Target, peptide methionine sulfoxide reductase MsrA (possibly one domain of it): MQTIILGGGCFWCTESVFSHVKGVIDVTSGYMGGDEVTANYKAVCGGDTGHIEVIKVDFDETIIPLETVLDIFFATHDPTTQDRQGNDVGRQYASVVFYTDEAQQKPTIDRVIGKLRDEQGIKVVTEVHPAAQFFPAEDYHQDYYANNPTQSYCNFVIPPKLAKLKQYFSGFMIEQ
Starting design, a 64-residue minibinder: ERYEFPYGIYTREELKKIIKISGKKYGQYLSDEEIEISLEYYLENRDLFENFLEQNKDILKKVR

Predicted structure:
């Protein structure tokens, strides 16, 4: 089992994508990059805490390799906009990968980003850092889309991401 | 081909236009390929699309 922390904009979106991925054991929405005092949704929404909205992904690398976890991540958010994801502007919405084991993970992270840049010409601005302290988000943020299926933002922003998961990663999508 | 939804009957091209306009509304500038695969996903998950259309009726007027 490995753990990686991913920031790809609003953590409701990234959490929803990875909750549909085979080999992902657990997905926890949270904050990383700032202090414990400001590790709450209201403070982080101000954009001045240093915190990034992230998901902590625990996955079984014998079922889904790290390269595939990263391919899904980069396919389902925009890695080209510094401190922004769509209309969500601010440091908290940065594209970021926080690795938990440099030797095991960083070579694969660098290779995936390198392919996007060199083979597809994508201007990747995604930051790569060693993991800091992870602060779990408030309980009501966990499984947010599953618990709020009629929320307008989620109902438009998330289904196109799930469509990409189904189209390009069908062997790794949970069918139910 | 035509698709029946709560607020009318739409061609495939009209549904793709709805998705495109809705994407711009949320800062999502979807490629033609992304629009195609999103439409197929919504057609397989009609409740999601119907819920979206219910909350975004203003977009339907722009398609007709």

MsrA is an enzyme that repairs oxidized methionine in proteins. Every structure and every binding effect described here was computed, none was measured, and whether any of these designs really binds is unknown.

The site on the target was mostly helical. Its center was greasy, with Phe156, Val157, Pro159, Pro160, Leu162 and Ala163. Around that lay the polar residues Ser152 and Asn155, the lysines Lys164 and Lys166, and loop residues Gly86, Asn87, Pro149 and Thr150.

In the starting model, three binder helices covered this surface. Helix 1 placed Ser22 and Tyr26 at the target's Phe156. Helix 2 ran Glu34, Ile37, Tyr41, Tyr42 and Glu44 along the prolines and lysines. Helix 3 brought Phe52 to Phe156 and Gln55 to Thr150 and Ser152. Below, "the reference" is the best design so far, at first the starting design, and each candidate is a change to it.

## G27Y/E33L/F52V

This candidate joined three substitutions. Gly27, in a binder loop, only grazed the target's Gly86 and Asn87. Glu33, on helix 2, hydrogen-bonded to Tyr168, and Phe52, on helix 3, lay against Phe156. As a result of G27Y/E33L/F52V, affinity was predicted to decrease, and the reference stayed. Tyr27 now rested on Gly86 and Asn87, but Leu33 had little contact with Tyr168, and the hydrogen bond from Lys25's backbone to Asn87 was gone. Val52 still reached Phe156, though with a smaller side chain, which may have filled the space less well. The three effects cannot be separated.

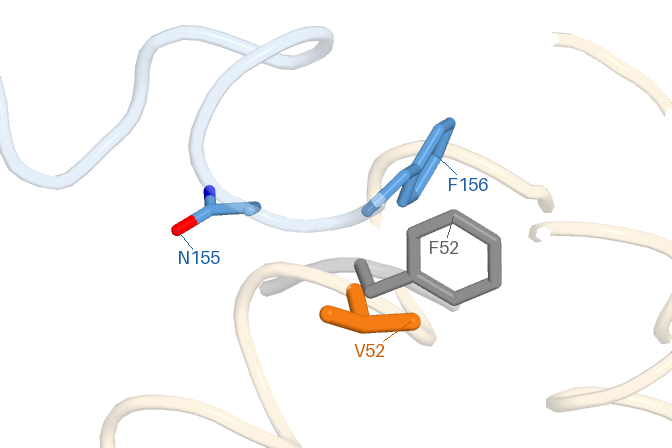
Close-up of F52V, with the old side chain in gray, the new one in orange and the target's Asn155 and Phe156 in blue. Each close-up shows one of several predicted models, with close polar atoms joined by dashes; only those that persist from model to model count as bonds in the text.

## K17E

Lys17, on helix 1 of the binder, had no lasting contact with the target. K17E probably made no difference to binding, according to the prediction, and the reference was kept. Glu17 did not touch the target either. Reversing a charge this far from the interface would be expected to matter little.

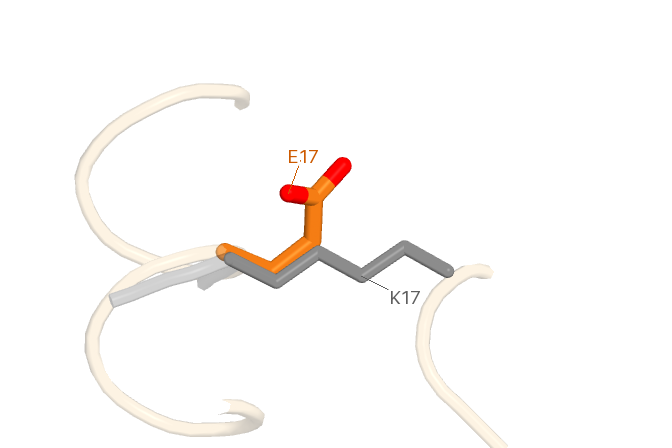
Close-up of K17E, where no target residue is close enough to be drawn.

## Y42W

Tyr42, on helix 2, used its side chain to hydrogen-bond to the backbone of the target's Asn155, and its ring lay on Pro159. The Y42W variant of the binder was predicted to engage the target far less strongly than the reference did, so Tyr42 stayed. The model gave no reliable placement for the variant, so its contacts cannot be read. Tryptophan is bulkier and lacks tyrosine's hydroxyl, and either difference could have cost the fit.

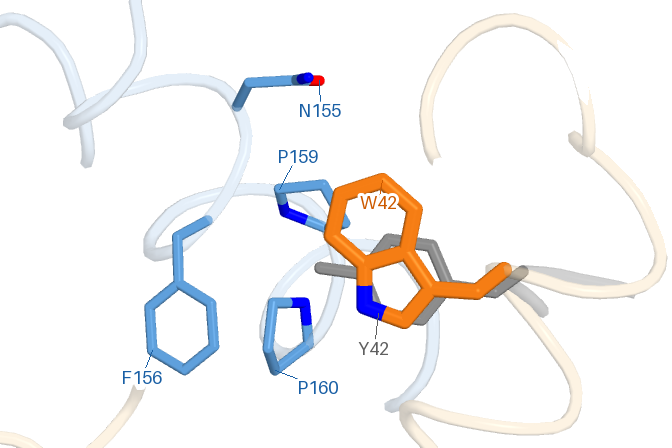
Close-up of Y42W with the target's Asn155, Phe156, Pro159 and Pro160.

## Y41L

Tyr41, also on helix 2, covered the target's Pro159, Leu162, Ala163 and Lys166. It was the Y41L variant whose binding was assessed here, and that binding was predicted to be far weaker than that of the reference, which was retained. No dependable pose came out of the modelling. Leucine is greasy too, but it is smaller and has no aromatic ring, so it probably covered less of this broad patch.

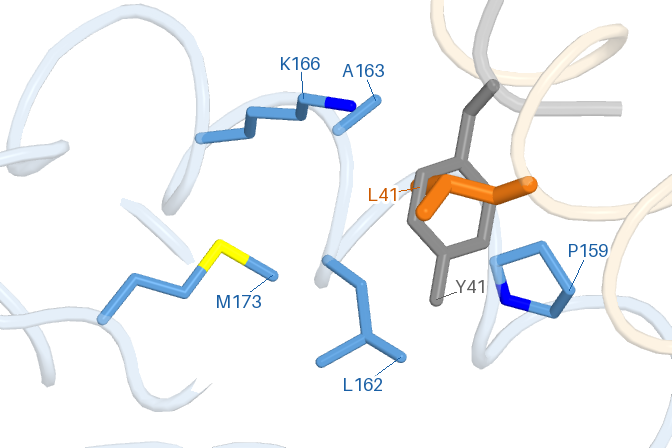
Close-up of Y41L with the target's Pro159, Leu162, Ala163, Lys166 and Met173.

## G27P/E34R/Y41F

Three binder positions changed together. Gly27 grazed Gly86 and Asn87 from its loop. On helix 2, Glu34 formed a salt bridge with the target's Lys164, and Tyr41 covered Pro159, Leu162, Ala163 and Lys166. The predicted effect of G27P/E34R/Y41F on binding was strongly detrimental, and none of the three was carried forward. The variant could not be placed with confidence. Arg34 would set a positive charge near Lys164's own, a likely penalty, but the share of each substitution is unknown.

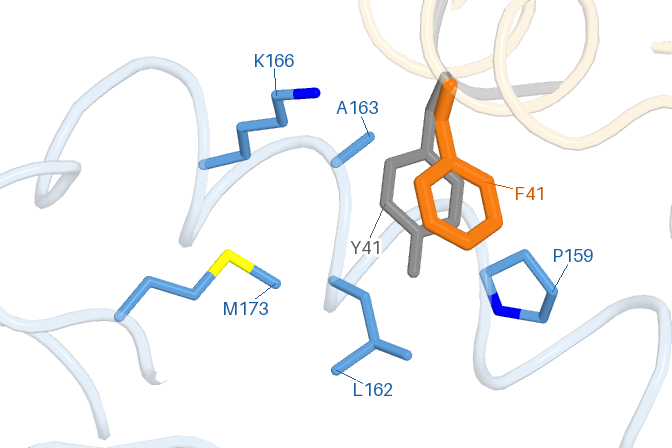
Close-up of Y41F, laid onto the earlier design's pose, with the target's Pro159, Leu162, Ala163, Lys166 and Met173.

## Y26L

Tyr26, on helix 1, hydrogen-bonded to the target's Ser152 and lay against Tyr153, Phe156 and Val157. As a result of Y26L, affinity was predicted to decrease sharply, and Tyr26 was kept. Again the model offered no pose to trust. Leucine can supply greasy contact but neither the ring nor the hydrogen bond, which probably explains at least part of the loss.

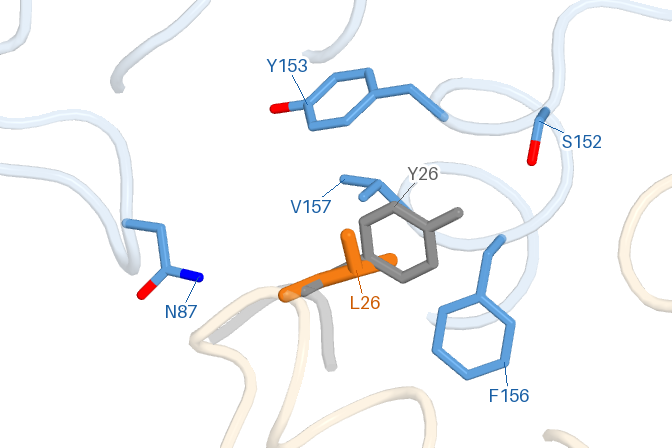
Close-up of Y26L with the target's Asn87, Ser152, Tyr153, Phe156 and Val157.

## Q28E/S38T/Q55N

Gln28, in a binder loop, touched the target's Val157. Ser38, on helix 2, touched Pro160. Gln55, on helix 3, hydrogen-bonded to the backbone of Thr150 and Ser152 and also lay against Ser152. Q28E/S38T/Q55N probably improved binding, by the prediction, and the triple variant became the new reference. Glu28 made only slight contact with Gly86 and Val157, Thr38 stayed on Pro160, and Asn55 kept Ser152 but lost the hydrogen bonds. Nearby, Leu48's backbone and Asn51 each gained a hydrogen bond to Asn155, which may have made up for that loss. Which substitution helped is unresolved.

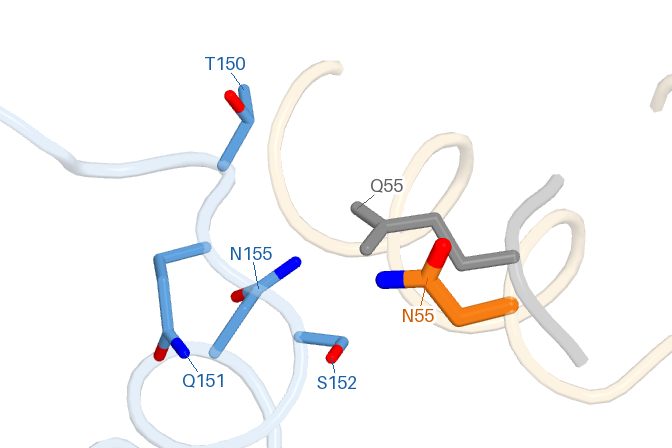
Close-up of Q55N with the target's Thr150, Gln151, Ser152 and Asn155.

## Y41L/L48I/F52L

In the new reference, the binder's Tyr41 covered Pro159, Leu162 and Ala163 but no longer Lys166. On helix 3, Leu48's backbone hydrogen-bonded to the target's Asn155, and Phe52 lay on Phe156. The Y41L/L48I/F52L variant of the binder was predicted to engage the target far less strongly than the reference did, and the reference stood. No firm pose was obtained. Y41L had already been costly alone in the earlier background, so losing the ring probably weighed here too; the other two cannot be judged.

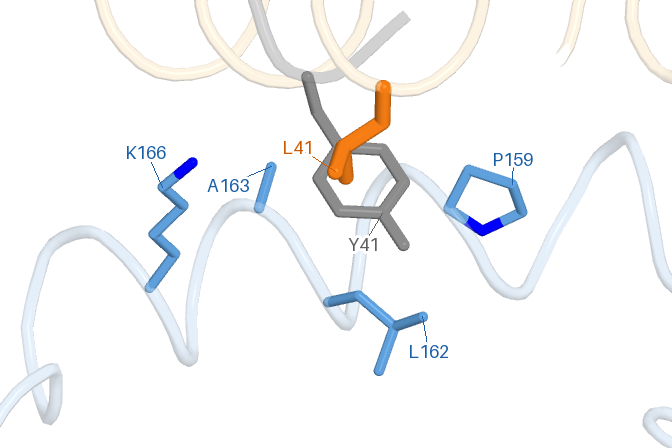
Close-up of Y41L with the target's Pro159, Leu162, Ala163 and Lys166.

## S22A/Y41N/L48M

Ser22, on helix 1, touched the target's Phe156, while Tyr41 and Leu48 made the contacts just described. It was the S22A/Y41N/L48M variant whose binding was assessed here, and that binding was predicted to be far weaker than that of the reference, which was left unchanged. The modelled placement was too uncertain to interpret. Asparagine is small and polar, a poor match for the greasy patch under position 41, though the other two changes may have contributed.

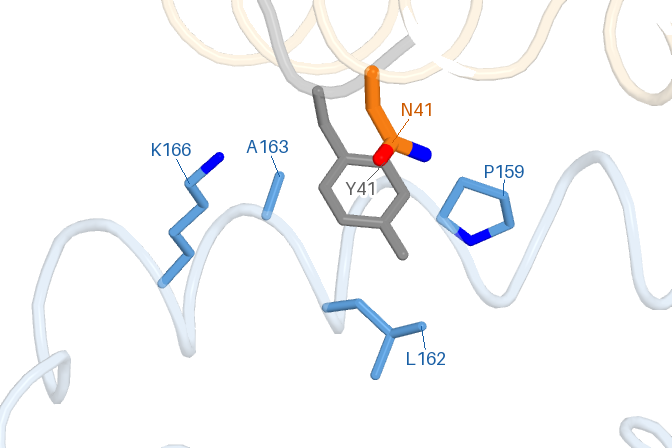
Close-up of Y41N with the target's Pro159, Leu162, Ala163 and Lys166.

## E33V

Glu33, on helix 2, hydrogen-bonded to the target's Tyr168. The predicted effect of E33V on binding was neutral, and Glu33 stayed. Val33 barely met Tyr168, while Asn51 of the binder picked up a hydrogen bond to the backbone of Thr150. The bond from Glu33 therefore seemed dispensable, perhaps because the gain at Asn51 offset it.

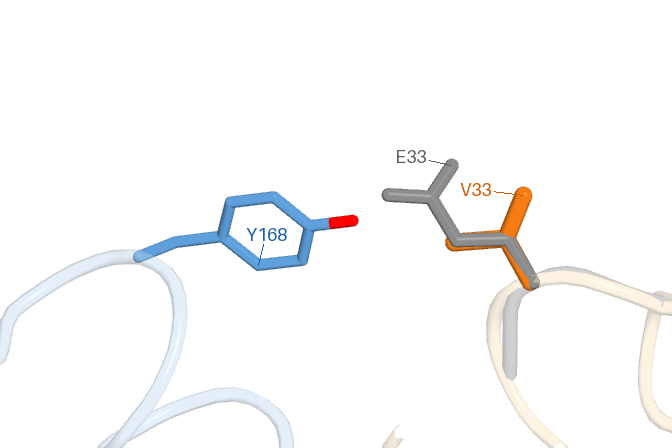
Close-up of E33V with the target's Tyr168.

## N51D

Asn51, on helix 3, lay against the target's Thr150 and hydrogen-bonded to Asn155. As a result of N51D, affinity was predicted to hold, and Asn51 was retained. Asp51 kept Thr150 but lost the hydrogen bond, while Leu48 gained contact with Pro149. Aspartate is close to asparagine in size and still polar, which probably helped it to be tolerated.

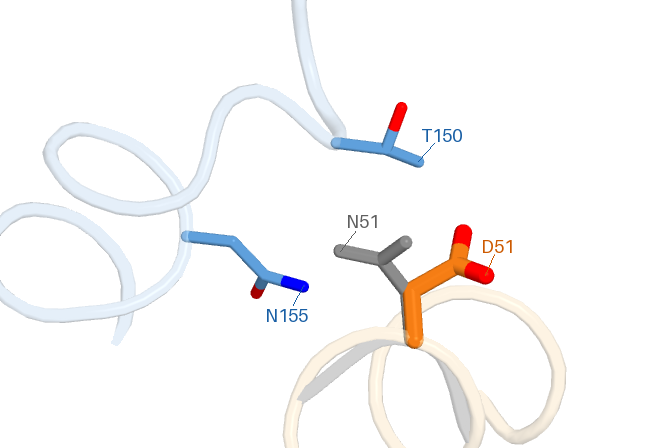
Close-up of N51D with the target's Thr150 and Asn155.

## Y41W

The binder's Tyr41 still covered Pro159, Leu162 and Ala163. Y41W probably improved binding, the prediction suggested, and Trp41 was carried into a new reference. Trp41 met the same three residues. Leu48 gained Pro149, and Asn55 lost Ser152. Tryptophan's larger aromatic surface probably covered the greasy patch more fully.

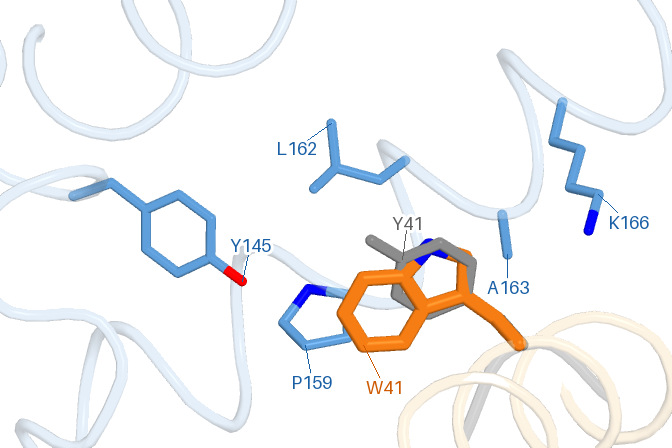
Close-up of Y41W with the target's Tyr145, Pro159, Leu162, Ala163 and Lys166.

## Y10F

Tyr10, on a strand of the binder, had no steady contact with the target. The Y10F variant of the binder was predicted to engage the target as strongly as the reference did, and Tyr10 was kept. Phe10 made no steady contact either, so losing a hydroxyl there would be expected to have little effect.

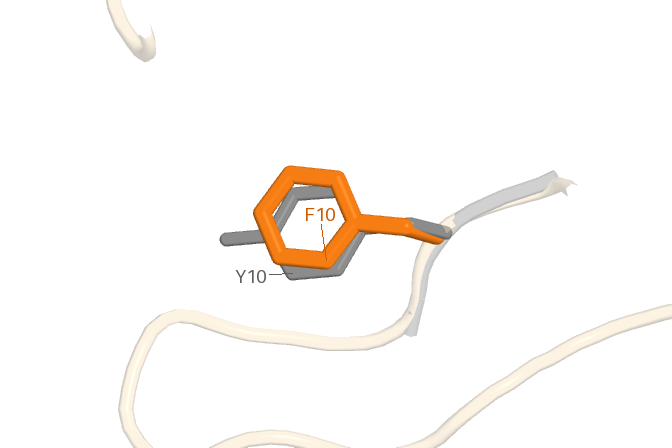
Close-up of Y10F, where no target residue is close enough to be drawn.

## N51S

Asn51 again lay on the target's Thr150 and hydrogen-bonded to Asn155. It was the N51S variant whose binding was assessed here, and that binding was predicted to be on par with that of the reference, which did not change. Ser51 kept Thr150 without the hydrogen bond. A small polar residue, like aspartate before it, seemed to suit this spot.

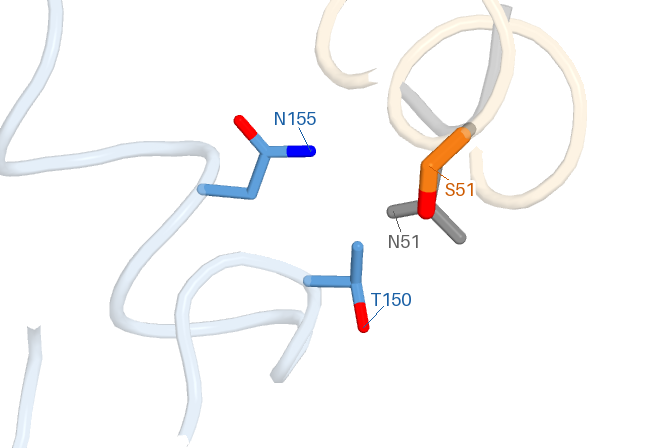
Close-up of N51S with the target's Thr150 and Asn155.

## F52K

Phe52, on helix 3, lay against the target's Phe156. The predicted effect of F52K on binding was severely detrimental, and Phe52 stayed. Lys52 still touched Phe156, and Trp41 even gained Lys166 and Met173, so contacts alone do not explain the drop. Lysine's charge is probably a poor match for this greasy spot.

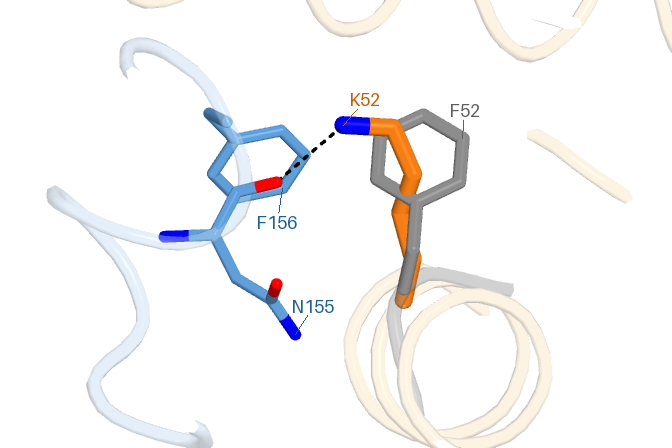
Close-up of F52K with the target's Asn155 and Phe156.

## E28W

Glu28, in the binder's loop, touched the target's Phe156 in this reference. As a result of E28W, affinity was predicted to hold, and Glu28 was kept. Trp28 reached Gln85, Gly86, Phe156 and Val157, far more of the target than before. The contacts do not show why this brought no gain.

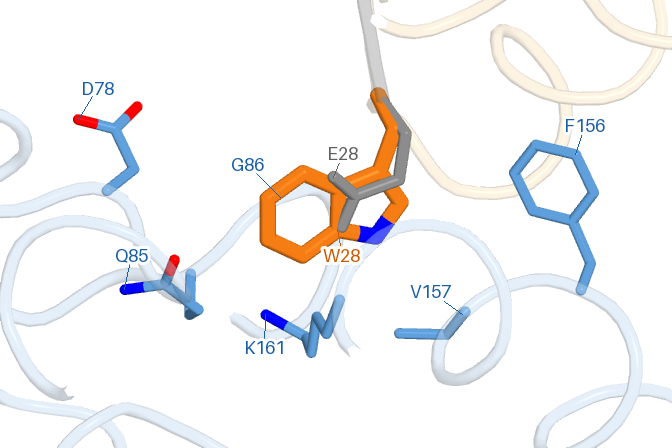
Close-up of E28W with the target's Asp78, Gln85, Gly86, Phe156, Val157 and Lys161.

## N51L

Asn51 had the same two partners as before, Thr150 and Asn155. N51L probably impaired binding, by the prediction, and was not adopted. Leu51 kept Thr150 but not the hydrogen bond. Aspartate and serine had lost that bond too at no predicted cost, so the likelier problem was leucine's greasy side chain in a polar setting.

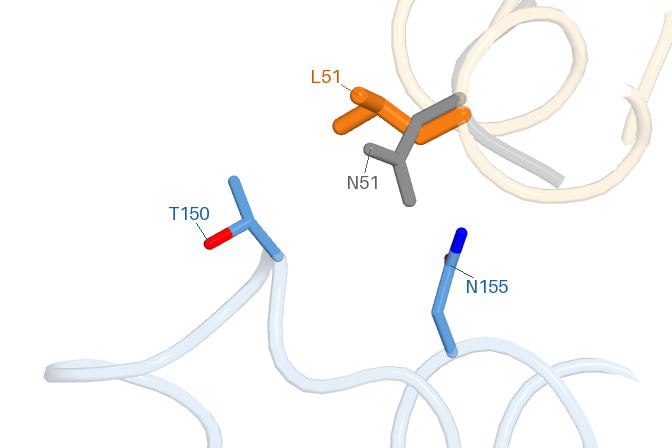
Close-up of N51L with the target's Thr150 and Asn155.

## F52M

Phe52 of the binder still lay against Phe156. The F52M variant of the binder was predicted to engage the target more strongly than the reference did, and Met52 was carried forward. Met52 held Phe156, Ile19 now reached it as well, and Tyr26 and Asn55 both touched Ser152. Methionine is greasy and flexible, which may have let the neighboring side chains settle closer.

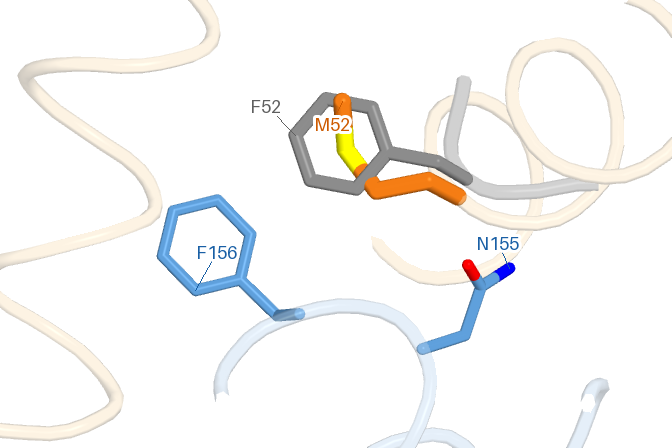
Close-up of F52M with the target's Asn155 and Phe156.

## S22Y

Ser22, on helix 1, touched the target's Phe156. It was the S22Y variant whose binding was assessed here, and that binding was predicted to be far weaker than that of the reference, so Ser22 stayed. Tyr22 still met Phe156, but Ile19 lost it, Tyr26 lost Ser152 and Leu48 lost Pro149. The bulky ring probably crowded its neighbors.

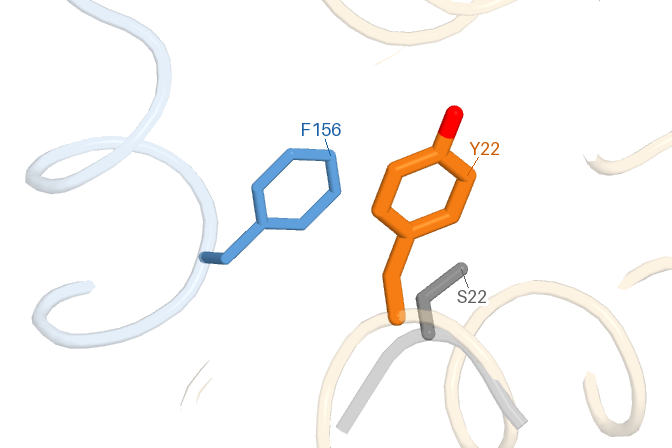
Close-up of S22Y with the target's Phe156.

## The final design

The best design overall was the reference carrying Met52. It differed from the start by Q28E/S38T/Y41W/F52M/Q55N, and its predicted binding was far stronger than the starting design's.

Final design: ERYEFPYGIYTREELKKIIKISGKKYGEYLSDEEIEITLEWYLENRDLFENMLENNKDILKKVR

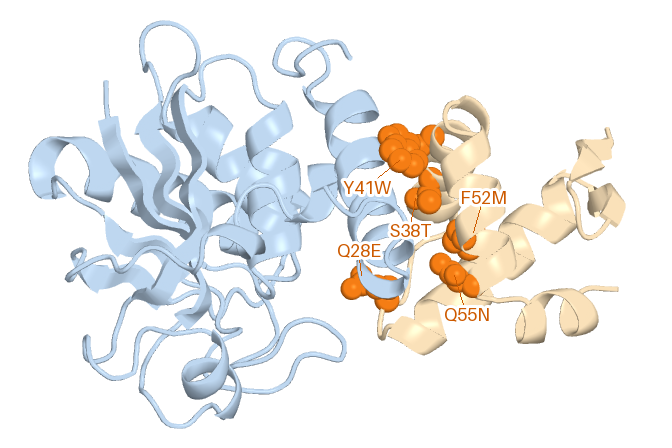
The whole final complex, with the target in pale blue, the binder in pale orange and the side chains that differ from the start as orange spheres.

## What this target wants from a binder

The predictions favored a broad aromatic residue at position 41, over Pro159, Leu162 and Ala163. Tryptophan did better than tyrosine, and leucine did badly; phenylalanine and asparagine failed only in company, so their own effects are less certain. Tyrosine was favored at 42, by Asn155 and Pro159, and at 26, by Ser152 and Phe156.

At position 52, facing Phe156, an uncharged, flexible methionine was favored over phenylalanine, and lysine was to be avoided. Valine and leucine were tried there only alongside other changes. Position 22 favored a small serine over bulky tyrosine; alanine was never tested alone.

Position 51, near Thr150 and Asn155, favored a polar side chain. Asparagine, aspartate and serine were predicted to be equivalent, and leucine was worse. Glu34 and Glu44 faced Lys164 and Lys166, where negative charge makes sense, although the one reversal, at 34, came with two other changes.

Glu28, Thr38 and Asn55 entered together and can be recommended only as a set. Position 33 tolerated valine, position 28 gained nothing from tryptophan, and positions 10 and 17, away from the target, had little influence in the changes tried. More contact was not reliably better: what the predictions favored was side chains matched to the surface in size, charge and polarity.